Designing a nanobody against an Arcicella response regulator

The target is a LytT family response regulator from an Arcicella two-component system, possibly just one domain of it.

Target sequence: MSNLIAHRDALLTVDSKRNIALFIDRIIMLKGEGNYTLFHLRDGKAKMFAHCINTYEEILQAKGFLRVHKSFMVNPQYVIDYNSDDSKLVLQNNLTASVSRRRKGILKEV

The binder is a nanobody, with both chains numbered sequentially rather than by an antibody scheme.

Starting design: EVQLVESGGGLVQAGGSLRLSCVASGITRRSPSMAWYRQPPGNERDWVATILGSALQYADSVKGRFTVSRDNAKNTLYLQMNSLEPEDTATYYCWDAYYPIWGQGTLVTVSS

The two are predicted to dock like this:
Amino acid sequence: MSNLIAHRDALLTVDSKRNIALFIDRIIMLKGEGNYTLFHLRDGKAKMFAHCINTYEEILQAKGFLRVHKSFMVNPQYVIDYNSDDSKLVLQNNLTASVSRRRKGILKEV
Amino acid sequence: EVQLVESGGGLVQAGGSLRLSCVASGITRRSPSMAWYRQPPGNERDWVATILGSALQYADSVKGRFTVSRDNAKNTLYLQMNSLEPEDTATYYCWDAYYPIWGQGTLVTVSS
Repeated sequence: MSNLIAHRDALLTVDSKRNIALFIDRIIMLKGEGNYTLFHLRDGKAKMFAHCINTYEEILQAKGFLRVHKSFMVNPQYVIDYNSDDSKLVLQNNLTASVSRRRKGILKEV
Repeated sequence: EVQLVESGGGLVQAGGSLRLSCVASGITRRSPSMAWYRQPPGNERDWVATILGSALQYADSVKGRFTVSRDNAKNTLYLQMNSLEPEDTATYYCWDAYYPIWGQGTLVTVSS
């Protein structure tokens, strides 16, 4: 069946005051909403925390996430398709992320 | 059924080079996102490199030494590893996000 290999998951602290962290490899994408960030998770849940998306950018880029829009970071592990007509990435769980005009060049030949 | 098969691992001295291959079979469509991960002995699996369209991303520990690429005609993902160090010793896994599926891995051992 699956070639899933057990490994120690890296954690991202999303709310240090409440000691809340998320497993990085279970995050599908981030959506920035003003001073908040909405995290879409592999299990289908979405969780919002009171930090802008920029707060997480450096840490998540080091783990392979891509900032594709001022309001979106995506985990390429969950990217299923790219619709060039709308400039949208399609991710697992029927999620989509817009790709800004400045960042379209990173996805040509998809 | 879809399979990913890695190859090219082996024993190499520090400073040496290896090229890993990951051949996809049974696919009906080229995946937009593929990646290499590695699992050092006794440690967690860690991300190495991703290709998504023309976007290439590398872990800081391998930047400038490793190059990910793919040959769509052969359905093959490559990882060129140069200037290898003992800490690069790991089982290397290919990941295809579209299906999704992991390969079974190929062992790379870098001796000092």

The site centres on the target's P76 to Y82, a stretch of loop and strand, flanked by L66 and by I106 to E109. All structures and binding outcomes here come from computer prediction, with nothing measured experimentally. Each variant is made from the working design, the best so far, and compared with it.

What do R29Y in CDR1 and A55F in CDR2 do together? The prediction is about level, and neither is kept. The pose shifts: Y29 loses arginine's salt bridge to the target's D81, while F55 trades a backbone hydrogen bond with I106 for contact with Y82 and L107 to E109. Gains and losses may cancel.

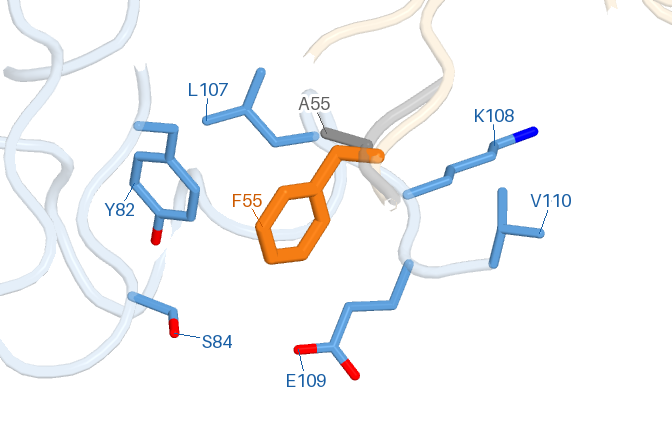
A55F near the target's Y82, L107 and E109, with the old binder laid onto the new pose (old side chain gray, new orange, target residues blue). Only one of the repeated predictions is pictured each time, with dashes for its possible hydrogen bonds; the text follows the consensus of the predictions, so the two can differ.

How does the binder fare with S33K, G53W and A97P, one in each CDR? It comes out far behind in the prediction, with no reliable placement on the target. S33 had hydrogen-bonded to the backbone of the target's P76, and the other two positions made only glancing contact. No single change can be blamed.

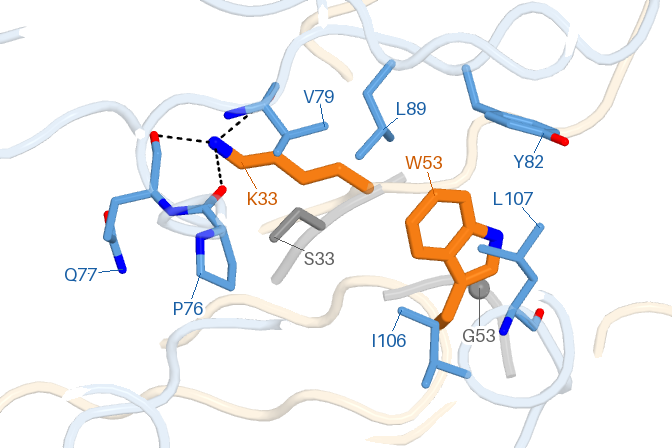
G53W and S33K with the target's P76, Y82 and L107.

What about P32N, S54E and W95T, also spread across the CDRs? The predicted effect is strongly negative, and no dependable pose emerges. P32 had rested against the target's I80 and D81, S54 had hydrogen-bonded to the backbone of G105, I106 and K108, and W95 had gripped Q77. Disturbing all these together may be too much.

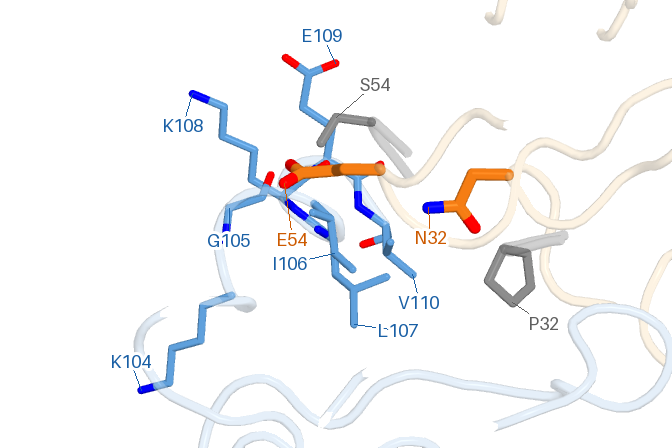
S54E and P32N laid onto the earlier pose, with the target's K104 to V110.

What follows from S33D, G53N and Y98L? They are expected to hurt badly, and the binder's position is uncertain. Aspartate lacks the hydroxyl that S33 could offer the target's P76 backbone, and leucine replaces a ring that lay against I80, but the cause is unresolved.

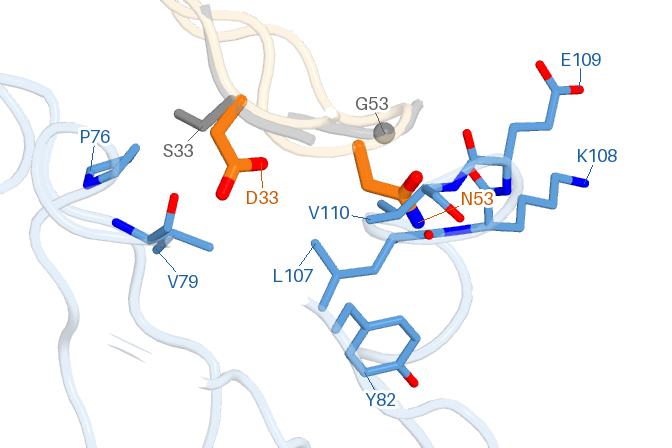
S33D and G53N laid onto the earlier pose, with the target's P76, Y82 and L107.

How does G53L do alone? It comes out far ahead in the prediction and enters the working design. Glycine only grazed the target, whereas leucine settles against its Y82, L107 and E109. Filling this largely hydrophobic space probably outweighs the few contacts lost elsewhere.

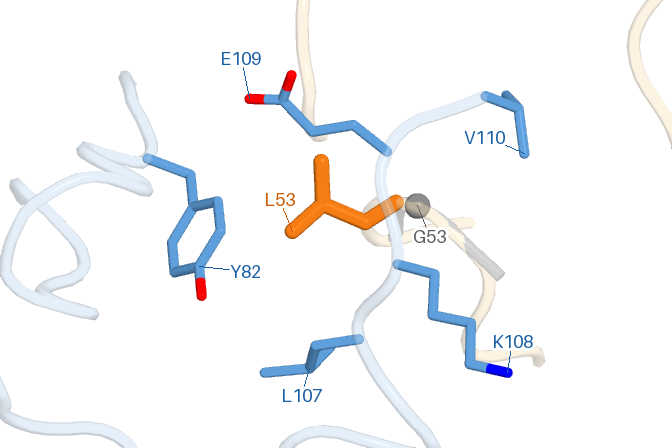
G53L with the target's Y82, L107 and E109.

What happens with R30S, P32T and L52F? The predicted effect is strongly negative. Binder position 30 has no lasting contact either way. T32 hydrogen-bonds to the target's D81 but leaves I80, and F52 extends its reach to L66 and L89. Meanwhile the binder's S54 and A55 lose backbone bonds to I106 and K108, though S54 gains one to L107, suggesting that CDR2 is displaced.

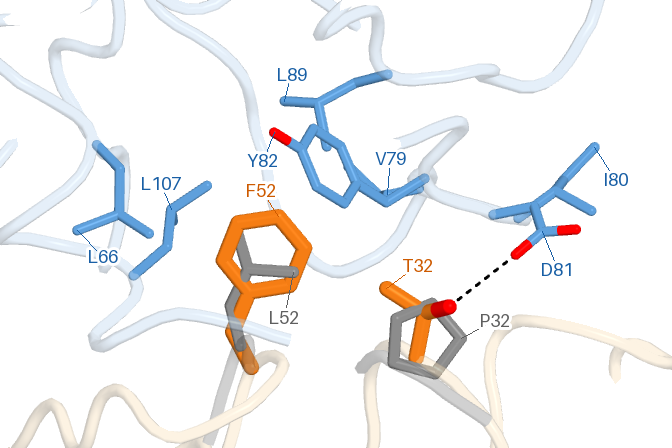
L52F and P32T with the target's L66, I80, D81 and L89.

What is the effect of A55S? It is expected to hurt. Alanine made a backbone hydrogen bond with the target's I106, while serine only brushes I106 and L107. A hydroxyl may be poorly suited to these nonpolar neighbours.

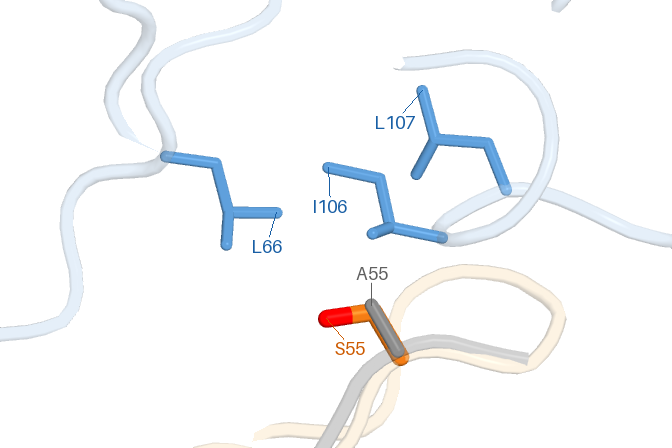
A55S with the target's L66, I106 and L107.

How do T50I and L52F perform in CDR2? The pair falls far behind in the prediction, without a trustworthy pose. T50 and L52 both touched the target's P76, with L52 also against V79 and L107. Larger side chains may crowd this spot, though neither is tested alone.

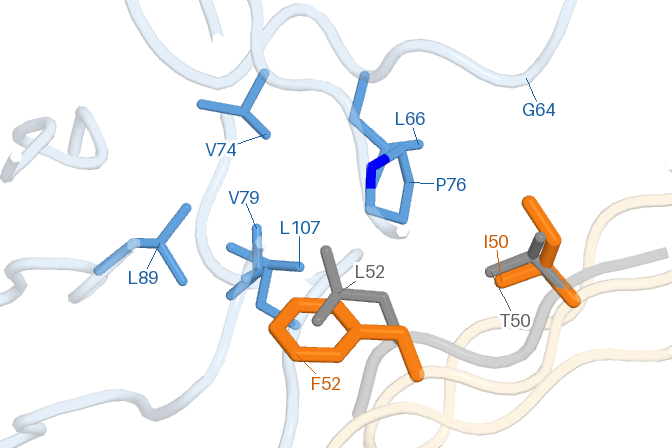
L52F and T50I with the target's P76, V79 and L107.

What does Y98F do in CDR3? The predicted effect is neutral, and it is not kept. Either ring lies against the target's I80, so the tyrosine hydroxyl seems to add little.

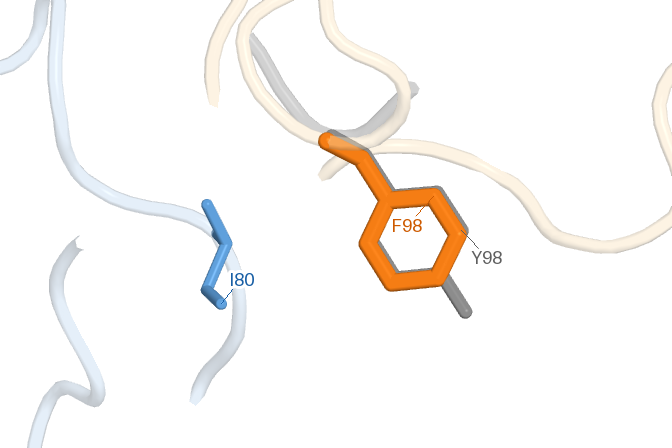
Y98F with the target's I80.

And A55W? The prediction hardly moves, so alanine stays. Tryptophan keeps the backbone bond to the target's I106 and leans on L66 and I106, while the binder's L52 loses P76. There seems to be room for a large ring, but no net reward.

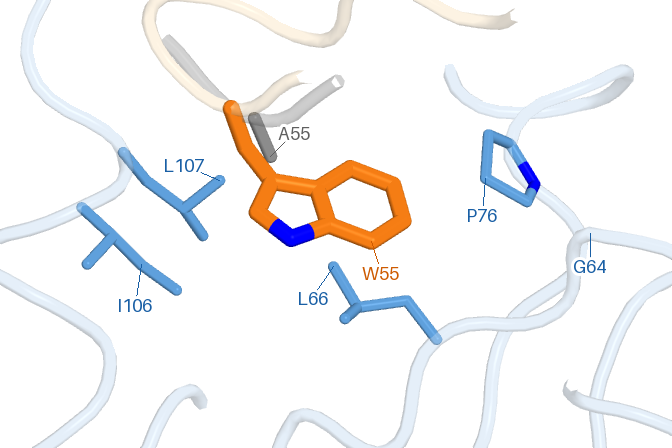
A55W with the target's L66, P76 and I106.

What comes of P32V, L53V and S54F? They are expected to hurt greatly, and the binder adopts another pose. V32 keeps only the target's D81, V53 leaves L107 for V79 to D81, and F54 swaps serine's hydrogen bonds for broad contact around L66, P76 and L107. These new contacts apparently cannot replace the old arrangement.

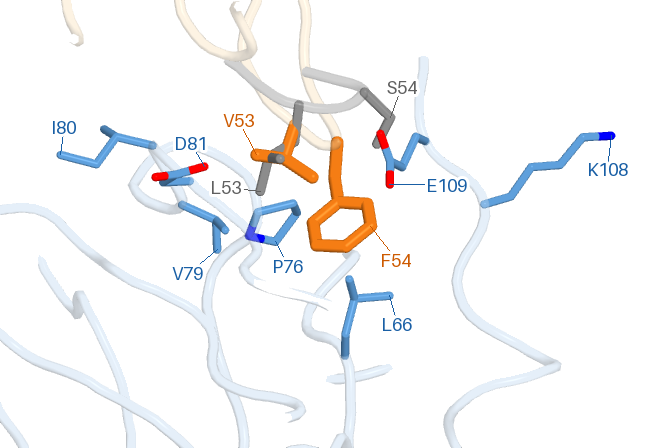
S54F and L53V near the target's L66, V79 and K108, with the old binder laid onto the new pose.

How do S33F, S54M and W95R fare? The variant is far behind in the prediction. The pose shifts, and all three positions lose hydrogen bonds to the target's backbone: 33 to P76, 54 to I106 and K108, and 95 to Q77. The remaining surface contact probably holds the loops less precisely.

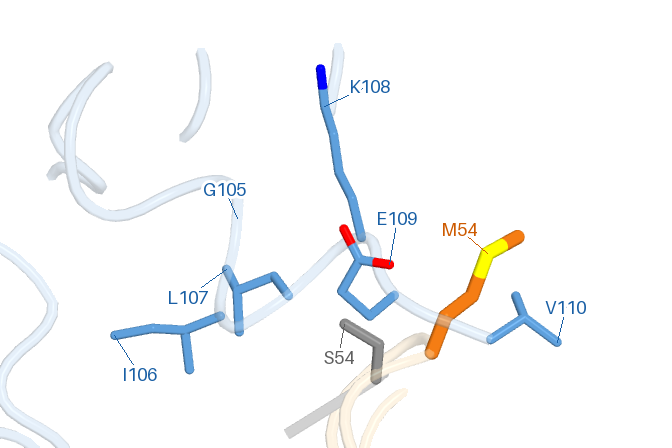
S54M with the target's I106, K108 and V110.

What do L56R and Q57L in CDR2 do alongside Y98R? The predicted effect is positive, and all three are carried forward. Binder position 56 makes no sustained contact before or after. L57 touches the target's L66 as glutamine did, with a more hydrophobic side chain, and R98 trades ring contact with I80 for a salt bridge to D81. Either could contribute.

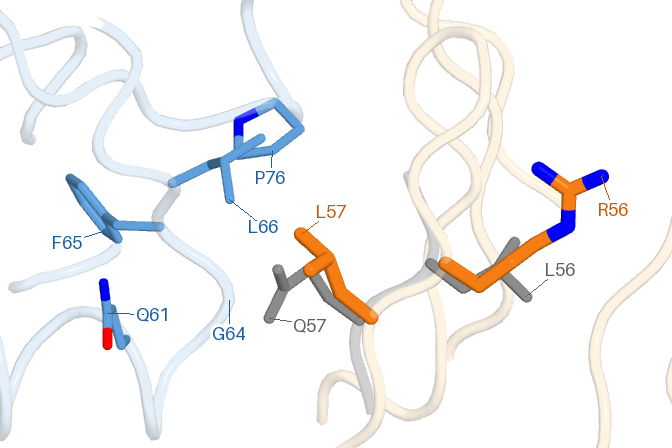
Q57L and L56R with the target's F65, L66 and P76.

What about L57K with R98Y? This variant comes out far behind in the prediction. K57 still touches the target's L66 but brings a charge near it, and Y98 returns to I80, giving up the D81 salt bridge. Both plausibly cost something, in unknown shares.

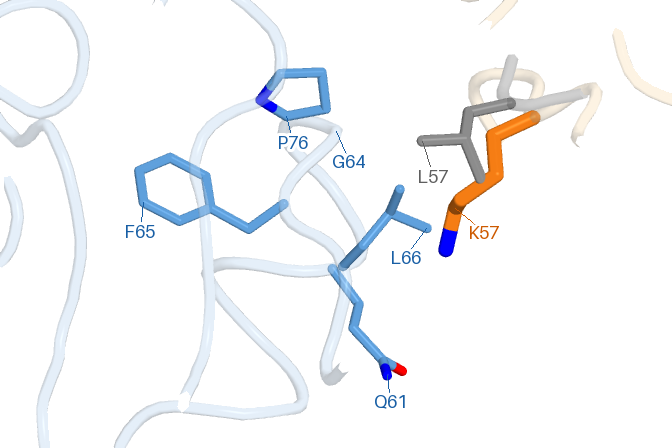
L57K with the target's F65, L66 and P76.

What results from S33P and L53I? The predicted effect is strongly negative, with a different pose. P33 cannot donate a hydrogen bond to the target's P76 and touches I80 instead, while I53 loses Y82, L107 and E109. Either proline's rigidity or isoleucine's branching near the backbone could be responsible.

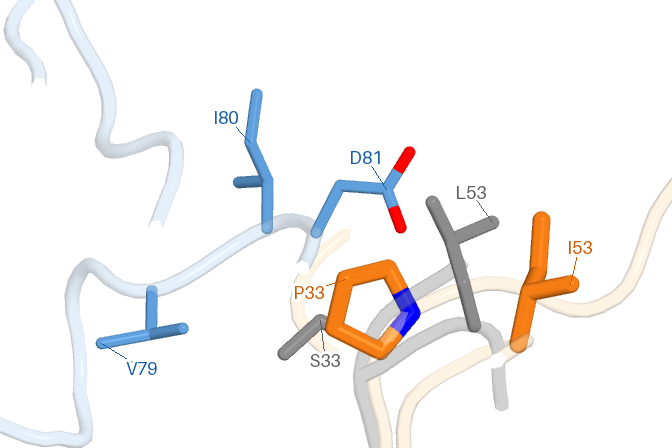
L53I and S33P near the target's V79 to D81, with the old binder laid onto the new pose.

How do S54G and Y99N do? They are expected to help, and both join the working design. G54 replaces serine's bonds to the target's I106 and K108 with a backbone bond to L107, while the binder's A55 gains contact with I106 and P32 with V79. Glycine may let CDR2 settle better, but Y99N could matter too, despite having no stable target contact.

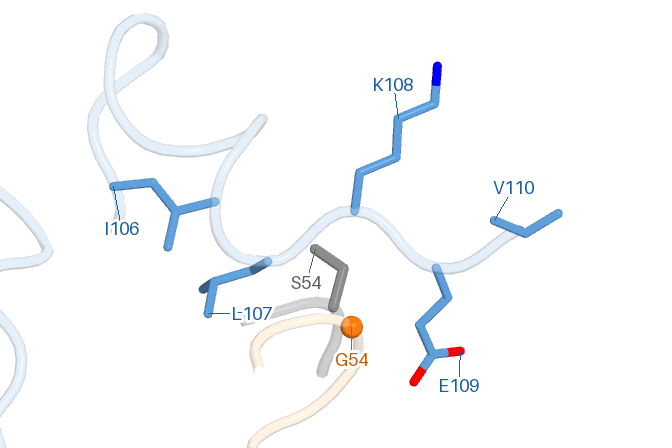
S54G with the target's I106, L107 and K108.

What does A55P do? It is expected to hurt severely. Proline moves from the target's I106 to L66 and L107, and as the pose shifts, the binder's S33 loses P76 and P32 loses V79 and I80. Its constrained backbone may reshape CDR2, with effects reaching CDR1.

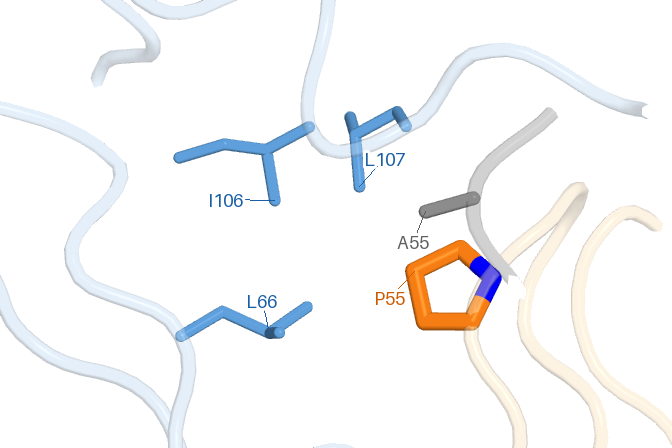
A55P with the target's L66, I106 and L107.

What is the outcome of P32H? It lands far behind in the prediction. Proline touched the target's V79, I80 and D81, but histidine keeps only D81, and the binder's T50 and A55 lose contacts too. Proline's compact, rigid ring probably suits this strand better.

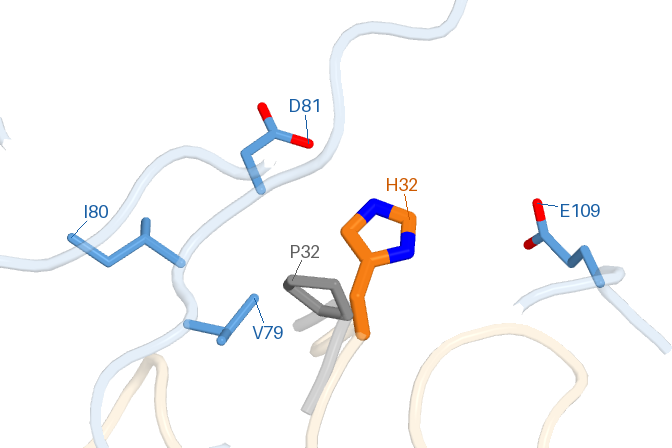
P32H with the target's V79, I80 and D81.

How do P32I, G54S and A55V fare together? The predicted effect is negative. I32 keeps proline's contacts and adds the target's Y82, S54 regains its bonds to I106 and K108 in place of L107, and V55 touches I106 and L107. These richer contacts do not explain the decline.

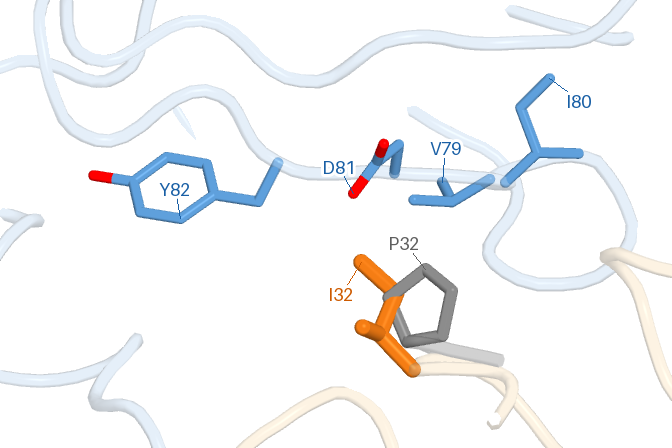
P32I with the target's V79 to Y82.

The best design carries G53L, S54G, L56R, Q57L, Y98R and Y99N, and comes out far ahead of the start in the prediction, with a confidently modelled interface.

Final design: EVQLVESGGGLVQAGGSLRLSCVASGITRRSPSMAWYRQPPGNERDWVATILLGARLYADSVKGRFTVSRDNAKNTLYLQMNSLEPEDTATYYCWDARNPIWGQGTLVTVSS

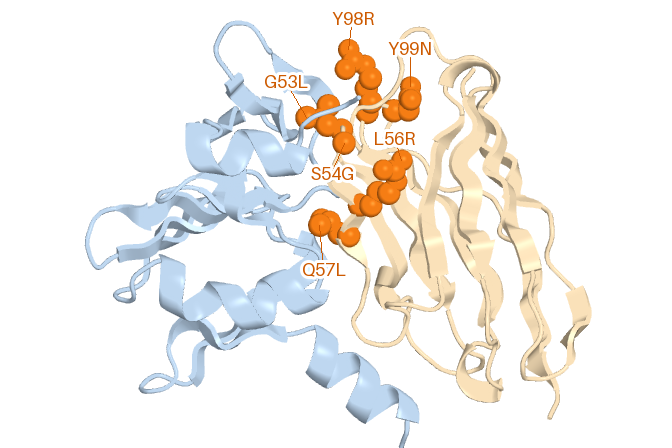
The final complex, with the target pale blue, the binder pale orange and side chains that differ from the start as orange spheres.

For this target, the predictions favor a nonpolar CDR2, above all leucine at binder position 53 against the target's Y82 and L107, the only gain traced to a single change. Around it, they favor L52 against the target's P76, V79 and L107, and alanine at 55 beside I106, where tryptophan does about as well. The binder's G54, bonded to the target's L107 backbone, L57 against L66, and R98 paired with D81 are also favored, though each arrived with other changes. The best design retains P32 on the target's V79 to D81, S33 and T50 at P76, Y37 and W95 at Q77, W47 at K63 and G64, and R29 at D81.

The predictions argue against serine or proline at binder position 55 and histidine at 32. Less directly, since these were tried only in combination, they discourage replacing S33 or W95, phenylalanine at 52, large side chains at 54 and lysine at 57. Overall, they favor a close fit that preserves the pose over simply adding contacts.